# Editing a nanobody against a Rikenellaceae HEAT repeat protein

The target is a HEAT repeat domain-containing protein from Rikenellaceae.

Target sequence: MGTVKDTIHTTELDTAYLRGRQLLEKRKYAQALYVLHDYRDRNTAIALLSLGQDREALRILEALPATATSEYLRAIACSRLGRKAEGRRHFLEACRRDERMEYRAALDPEIDELLKN

Starting nanobody, numbered sequentially along its chain: QVQLQESGGGLVQAGGSLRLSCAASGTILIYSPSGWYRQAPGKERELVAGISIMGRTYYADSVKGRFTISRDNAKNTVYLQMNSLKPEDTAVYYCAVAQGVRWLRESDYDYWGQGTQVTVSS

Predicted complex (target, then binder):
């Protein structure tokens, strides 16, 4: 096993992951998911949600550390799956962790749907 | 069916206090912004005080320092404590609850009580 390069520092960027993020930014969600599916992180879940694969997105989000963003995404996933009581709890937790989520939510039709009776 | 039941209105002398209550059924207020509107004769209805989902408050300039909005999530009730009342506060007071996150405009509110009269005498 030859190393074409000598001893390079271990901080090299994961170019496949960066490509996956760029695909998300361009809203190429199927291509993004193809690249991101094994990472199983927040960006994988975003791709899944954007493609309507809500149950799998929720499974990923449930395994991630709780953050304002992951709680917000869980709220959306739960809402789409008809689990609005659970989704509302996650939404409140997202806002408790980061007040900016309340401002984000004011512009978000997914949260409007979640909060409807 | 969402229902809002206001209470606590009435006649009070200037300088006095009243506490309005709005008990909600058919919705859970922990997930909803709430507001108190008032309408005096010949005037447009105005937002007097509001409280967001996370507890941020708004007050009209004319009532700042005198009125306090609060919410008791366990009782599913929103309150308006009105102190140092003036004849200019005479109006019908309406409780309103929004079905979303937005809470500062009248069009944000989906459910409205029937109103309770507050009359402040000189």

All structures and changes in binding described here are computed predictions, not laboratory measurements.

## Candidate 1: Y31->F and R102->S

The binder's Y31, in CDR1, rests against target R88 and L92. Its R102, in CDR3, forms a salt bridge with target D112 and lies against A106, hydrogen-bonding to that residue's backbone. Introduced into this binder, Y31->F and R102->S are a large setback for predicted binding.

The variant cannot be placed reliably on the target. Losing the salt bridge may contribute, but neither edit is tested alone. The starting design remains the incumbent.

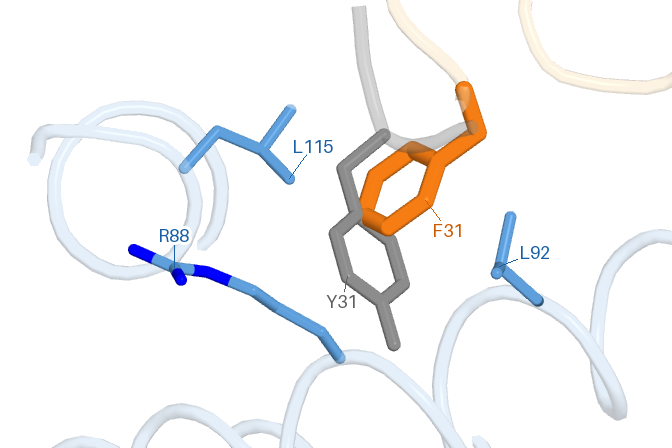
Y31->F beside target R88, L92 and L115, with the old side chain gray, the new one orange and target residues blue. Each close-up shows one of several predicted models, with close polar atoms joined by dashes; only those that persist from model to model count as bonds in the text.

## Candidate 2: I30->T, Y31->F and R102->S

The same pair is joined by I30->T, which replaces a CDR1 isoleucine touching target L92. Predicted affinity for this variant goes down, and the incumbent stays.

T30 has no stable contact, F31 meets target L92 and L115, and S102 only grazes A106. Binder I53 gains contact with target L92 and E102. Since the loss is milder than in candidate 1, threonine appears to help in this setting.

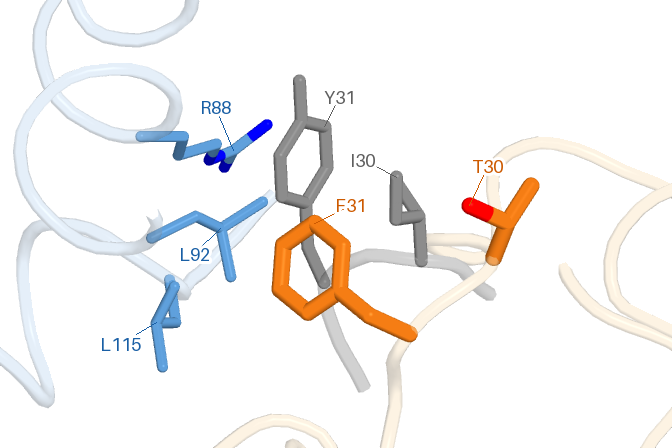
Y31->F and I30->T near target R88, L92 and L115.

## Candidate 3: T27->N and V101->R

T27 in CDR1 brushes target N117, while V101 in CDR3 nestles against target F91, A105 and A106. What T27->N and V101->R do is sharply reduce predicted binding.

No dependable complex emerges, and both edits are dropped. A long, charged arginine plausibly fits poorly on the nonpolar patch that valine occupies.

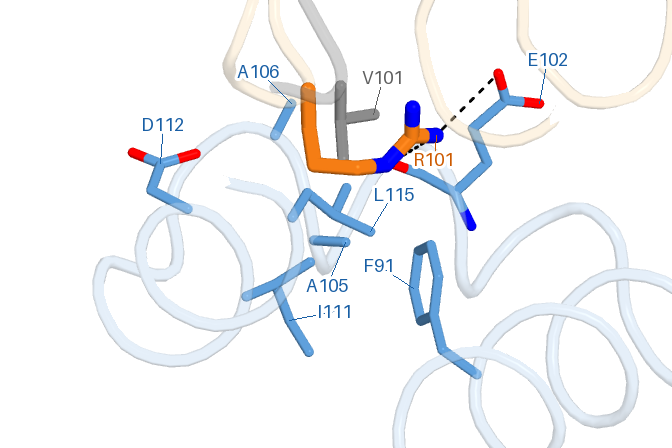
V101->R among target F91, A105, A106 and their neighbors.

## Candidate 4: G100->N and R102->H

In CDR3, G100 skims target L115, and R102 holds target A106 and D112. With G100->N and R102->H, the interface is predicted to bind far worse, so the incumbent stands.

The binding geometry is uncertain. Histidine, shorter than arginine and mostly neutral, may leave target D112 without a nearby positive charge, which asparagine cannot supply.

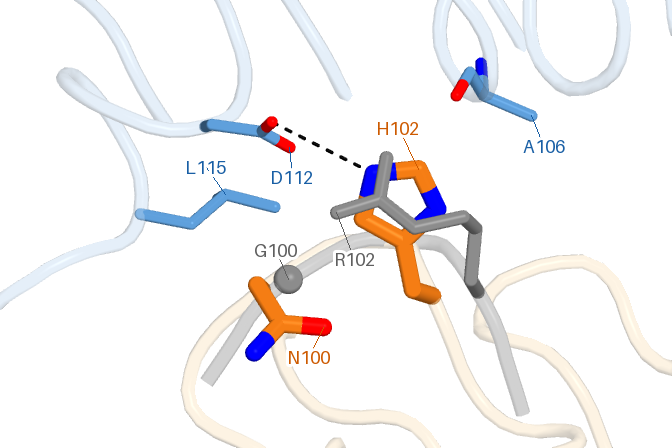
R102->H and G100->N near target A106, D112 and L115.

## Candidate 5: I30->T and V101->A

Two hydrophobic binder residues shrink: I30, which touches target L92, and V101, which touches target F91, A105 and A106. Introduced together, I30->T and V101->A are an improvement for predicted binding, making this candidate the incumbent.

T30 only grazes target L92, and A101 retains just A105, but binder I53 and M54 in CDR2 gain backbone hydrogen bonds to target E102. Less bulk may let the nanobody settle more favorably, although the edits' shares cannot be separated.

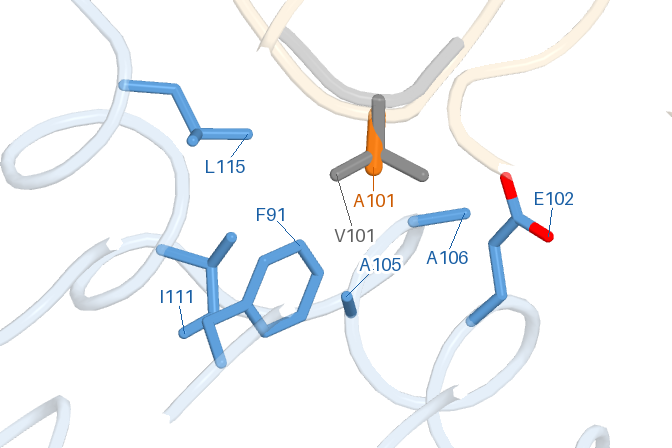
V101->A beside target F91, E102, A105 and A106.

## Candidate 6: Y31->F and R102->S

In the new incumbent, Y31 still lies against target R88 and L92, and R102 still engages target A106 and D112. Predicted affinity for the Y31->F, R102->S variant falls, and it is set aside.

F31 contacts target L92 and L115, while S102 scarcely reaches A106. Binder T27 gains a backbone hydrogen bond to target N117, and binder L29 meets R88 and L115. These additions apparently fail to offset the lost arginine interactions.

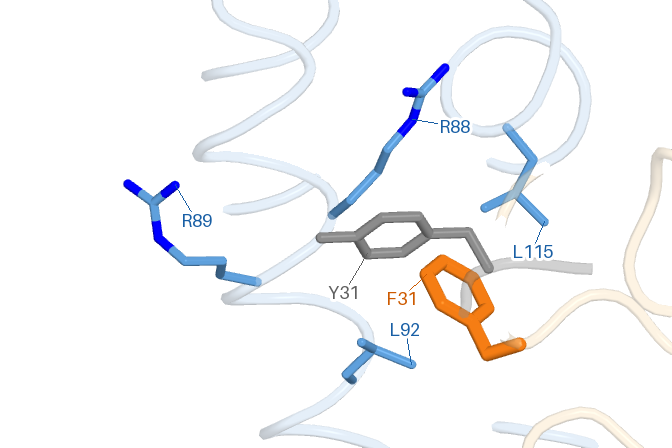
Y31->F near target R88, R89, L92 and L115.

## Candidate 7: Y31->S and G100->W

Y31->S removes the ring lying against target R88 and L92, and G100->W adds a large one where glycine skims target D112 and L115. For this variant, the interface is expected to bind far worse, and neither edit is kept.

No trustworthy arrangement is found. Lost aromatic packing and crowding by tryptophan are both possible causes.

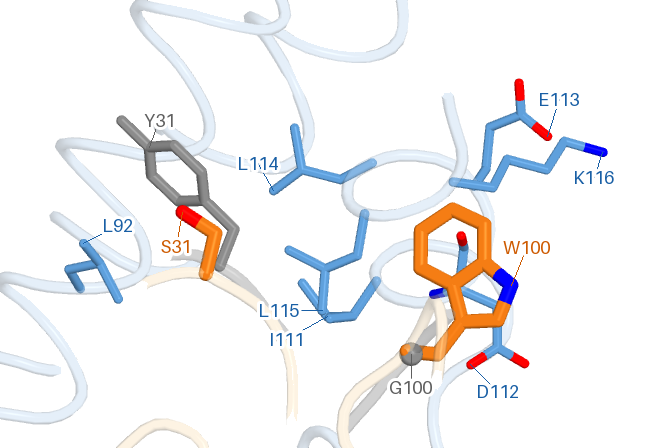
G100->W and Y31->S, laid onto the earlier design's pose, near target L92, D112 and L115.

## Candidate 8: Y31->F, G100->K and R102->S

Y31->F and R102->S return with G100->K, at the glycine lightly touching target D112 and L115. Introduced into the incumbent, the three edits improve predicted binding and are carried forward.

F31 keeps target R88 and L92, S102 sits against A106, and K100 only brushes D112 and L115. This candidate differs from candidate 6 by G100->K alone, so lysine makes the difference. It may restore the positive charge near D112 that leaves with arginine, although no salt bridge appears.

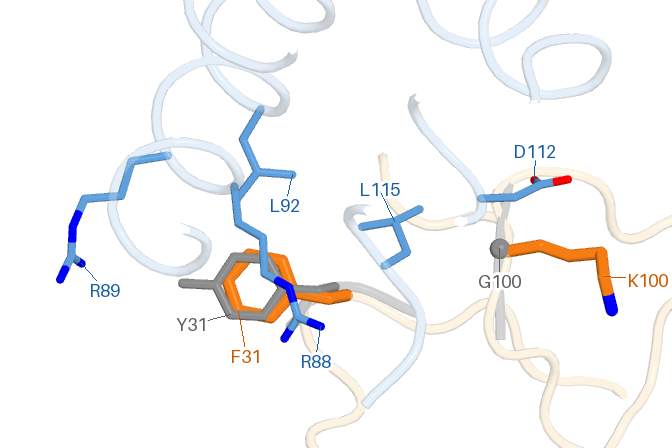
Y31->F and G100->K with target R88, L92, D112 and L115.

## Candidate 9: G26->S and I53->F

G26 in CDR1 grazes target N117, and the backbone of I53 in CDR2 hydrogen-bonds to target E102. The effect of G26->S and I53->F is to cut predicted binding steeply, leaving the incumbent in place.

With no reliable complex, contacts offer no explanation. The rigid ring might crowd the interface, or CDR1 might need glycine's flexibility.

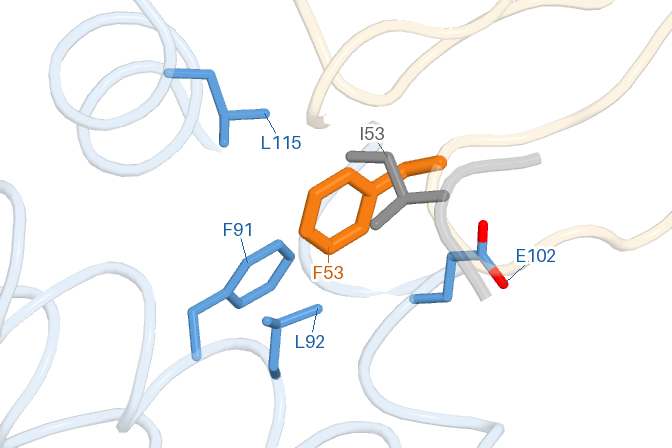
I53->F near target F91, L92, E102 and L115.

## Candidate 10: F31->W and M54->Y

Binder F31 leans on target R88 and L92. M54 lies against target C95, R96 and E102, its backbone bonding to the last. With F31->W and M54->Y, the modelled interface binds far worse, and both edits are discarded.

The nanobody finds no convincing placement, perhaps because one or both larger side chains overfill their sites along the target helix.

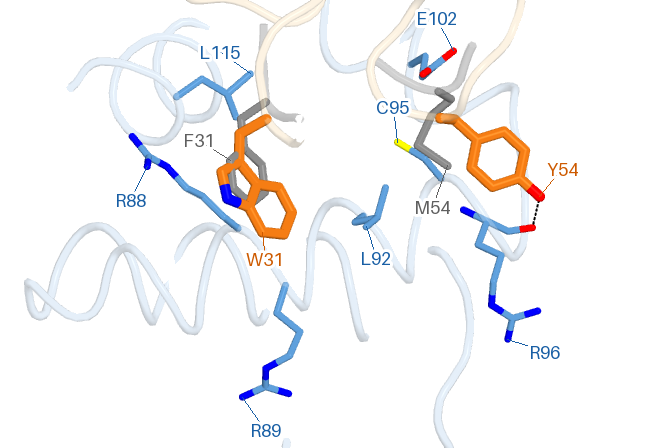
M54->Y and F31->W along target R88, L92, C95, R96 and E102.

## Candidate 11: I28->D and Q99->S

I28 in CDR1 has no lasting target contact, and Q99 in CDR3 rests on target K116. Introduced into this binder, I28->D and Q99->S are a gain for predicted binding, giving a new incumbent.

S99 hydrogen-bonds to target N117, suggesting that a short polar side chain suits this terminal loop. D28 makes no lasting contact either, but could contribute indirectly.

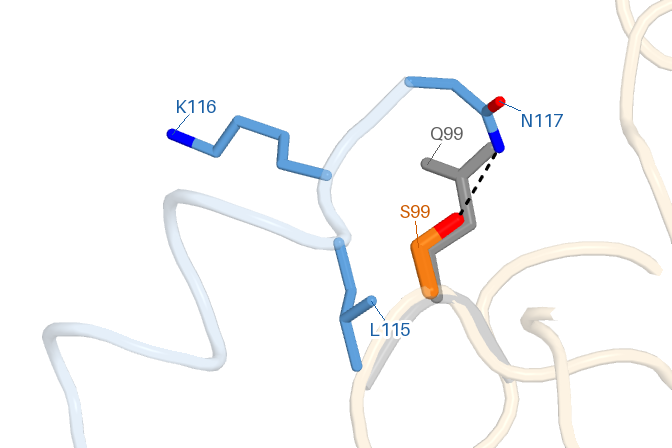
Q99->S beside target L115, K116 and N117.

## Candidate 12: T27->S, M54->K and R56->V

Binder T27 now hydrogen-bonds to target N117, and M54 covers target C95, R96 and E102. R56 in CDR2 lies along target E102 and Y103, forming a salt bridge and a hydrogen bond respectively. Predicted affinity with T27->S, M54->K and R56->V drops sharply, so the incumbent holds.

The complex is poorly defined. Valine cannot reproduce arginine's polar bonds, and lysine may be repelled by target R96.

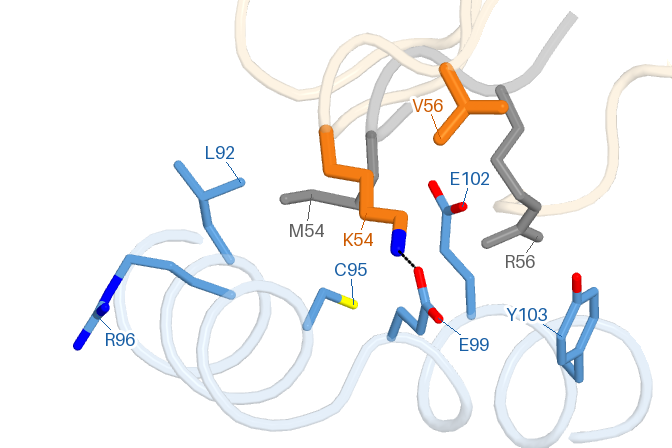
M54->K and R56->V facing target C95, R96, E99, E102 and Y103.

## Candidate 13: I53->M, S99->L and Y111->H

The backbone of binder I53 bonds to target E102. In CDR3, S99 bonds to target N117, which Y111 brushes. What I53->M, S99->L and Y111->H do is reduce predicted binding, and none is retained.

M53 keeps the backbone bond and reaches target F91, L92 and C95, while binder M54 also gains L92. However, L99 merely touches N117, H111 has no stable contact, and T27 loses its hydrogen bond. The lost bonds to N117 may outweigh the added nonpolar contact.

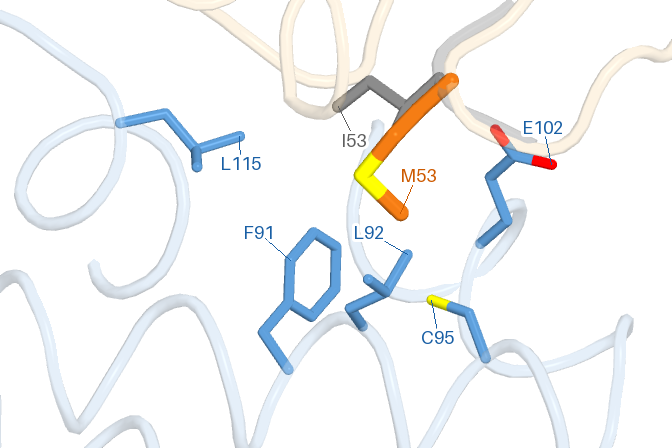
I53->M among target F91, L92, C95 and E102.

## Candidate 14: F31->Q and M54->N

F31->Q and M54->N put amides in place of the ring against target R88 and L92 and the methionine against target C95, R96 and E102. For this variant, the interface is predicted to bind much more weakly, and the incumbent remains.

No credible binding mode results. Amides are costly to remove from water and probably substitute poorly at these nonpolar contacts.

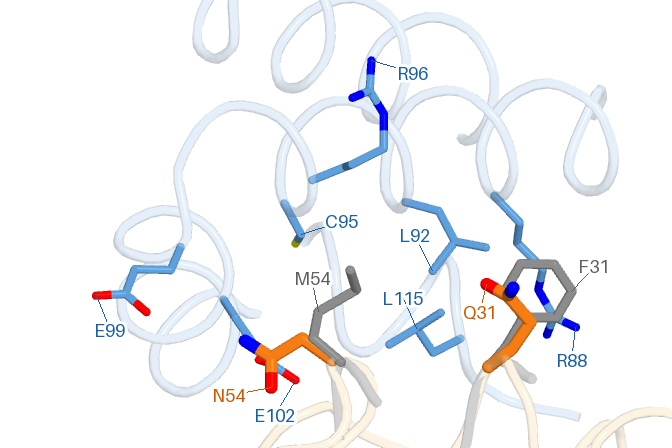
M54->N and F31->Q, laid onto the earlier design's pose, near target R88, L92, C95 and E102.

## Candidate 15: F31->K and Y111->P

Binder F31 contacts target R88 and L92, whereas Y111 hardly reaches target N117. Introduced together, F31->K and Y111->P are a severe setback for predicted binding and are dropped.

The nanobody's position is again uncertain. Lysine may repel target R88, and proline may distort the base of CDR3.

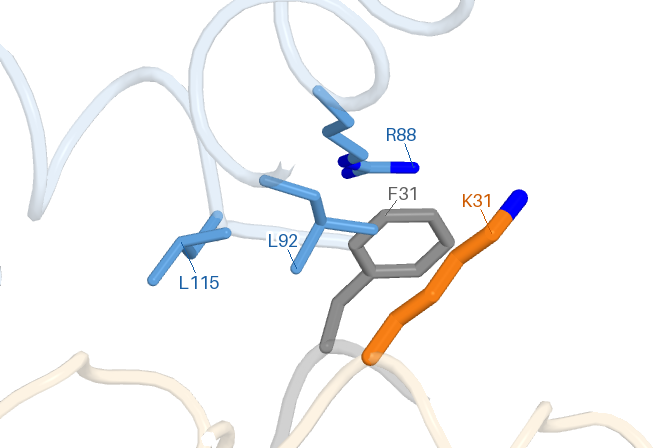
F31->K beside target R88, L92 and L115.

## Candidate 16: M54->I, S99->N and K100->A

Binder M54 spans target C95, R96 and E102, S99 bonds to N117, and K100 skims D112 and L115. Predicted affinity with M54->I, S99->N and K100->A falls far below the incumbent's.

I54 keeps its backbone bond but trades target R96 for E99. N99 touches target K116 and bonds to the N117 backbone, while binder G26 replaces T27 as a partner of N117. A100 skims the same residues as lysine. These modest shifts hardly explain so large a loss, though the missing charge near D112 may matter.

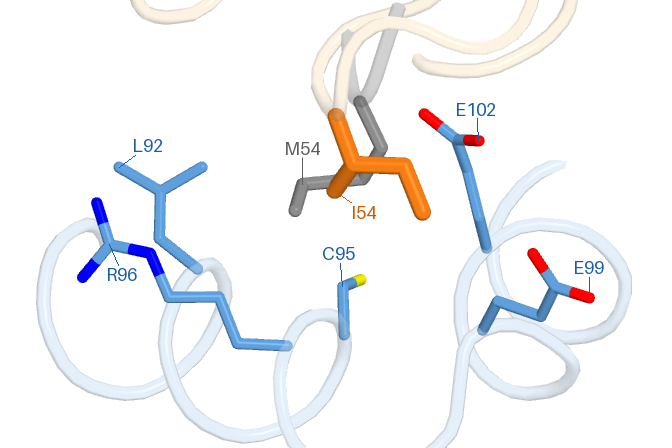
M54->I near target C95, R96, E99 and E102.

## The resulting design

Candidate 11 is the best overall, with far better predicted binding than the start and a confidently modelled interface. It carries I28->D, I30->T, Y31->F, Q99->S, G100->K, V101->A and R102->S.

Final sequence: QVQLQESGGGLVQAGGSLRLSCAASGTDLTFSPSGWYRQAPGKERELVAGISIMGRTYYADSVKGRFTISRDNAKNTVYLQMNSLKPEDTAVYYCAVASKASWLRESDYDYWGQGTQVTVSS

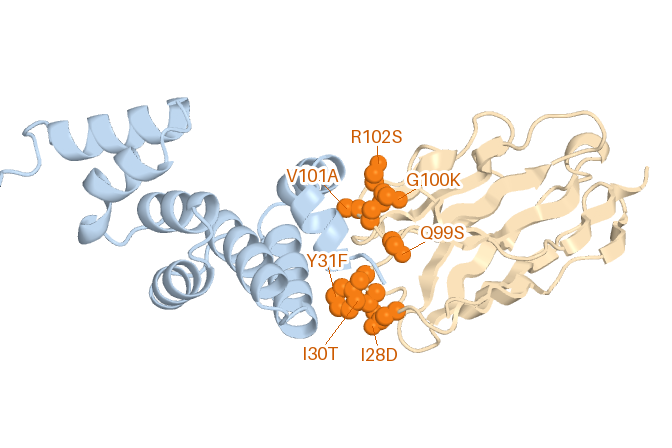
The final complex, with the target pale blue, the binder pale orange and side chains that differ from the start as orange spheres.

## What this target wants from a binder

The predictions favor phenylalanine or tyrosine at binder position 31, against target R88 and L92, and flexible methionine at 54, against C95 and R96. Target E102 is the polar anchor, held by binder S52, R56 and the backbones of 53 and 54.

In CDR3, they favor small residues at 101 and 102 facing target A105 and A106, provided lysine at 100 keeps a positive charge near D112. Short hydroxyl side chains at binder 27 and 99 supply hydrogen bonds to target N117.

They disfavor variants with polar residues or larger rings at 31 and 54, arginine at 101, valine at 56, or no positive charge at either 100 or 102. Because these edits arrive in combinations, each caution is an inference rather than a rule for a single residue.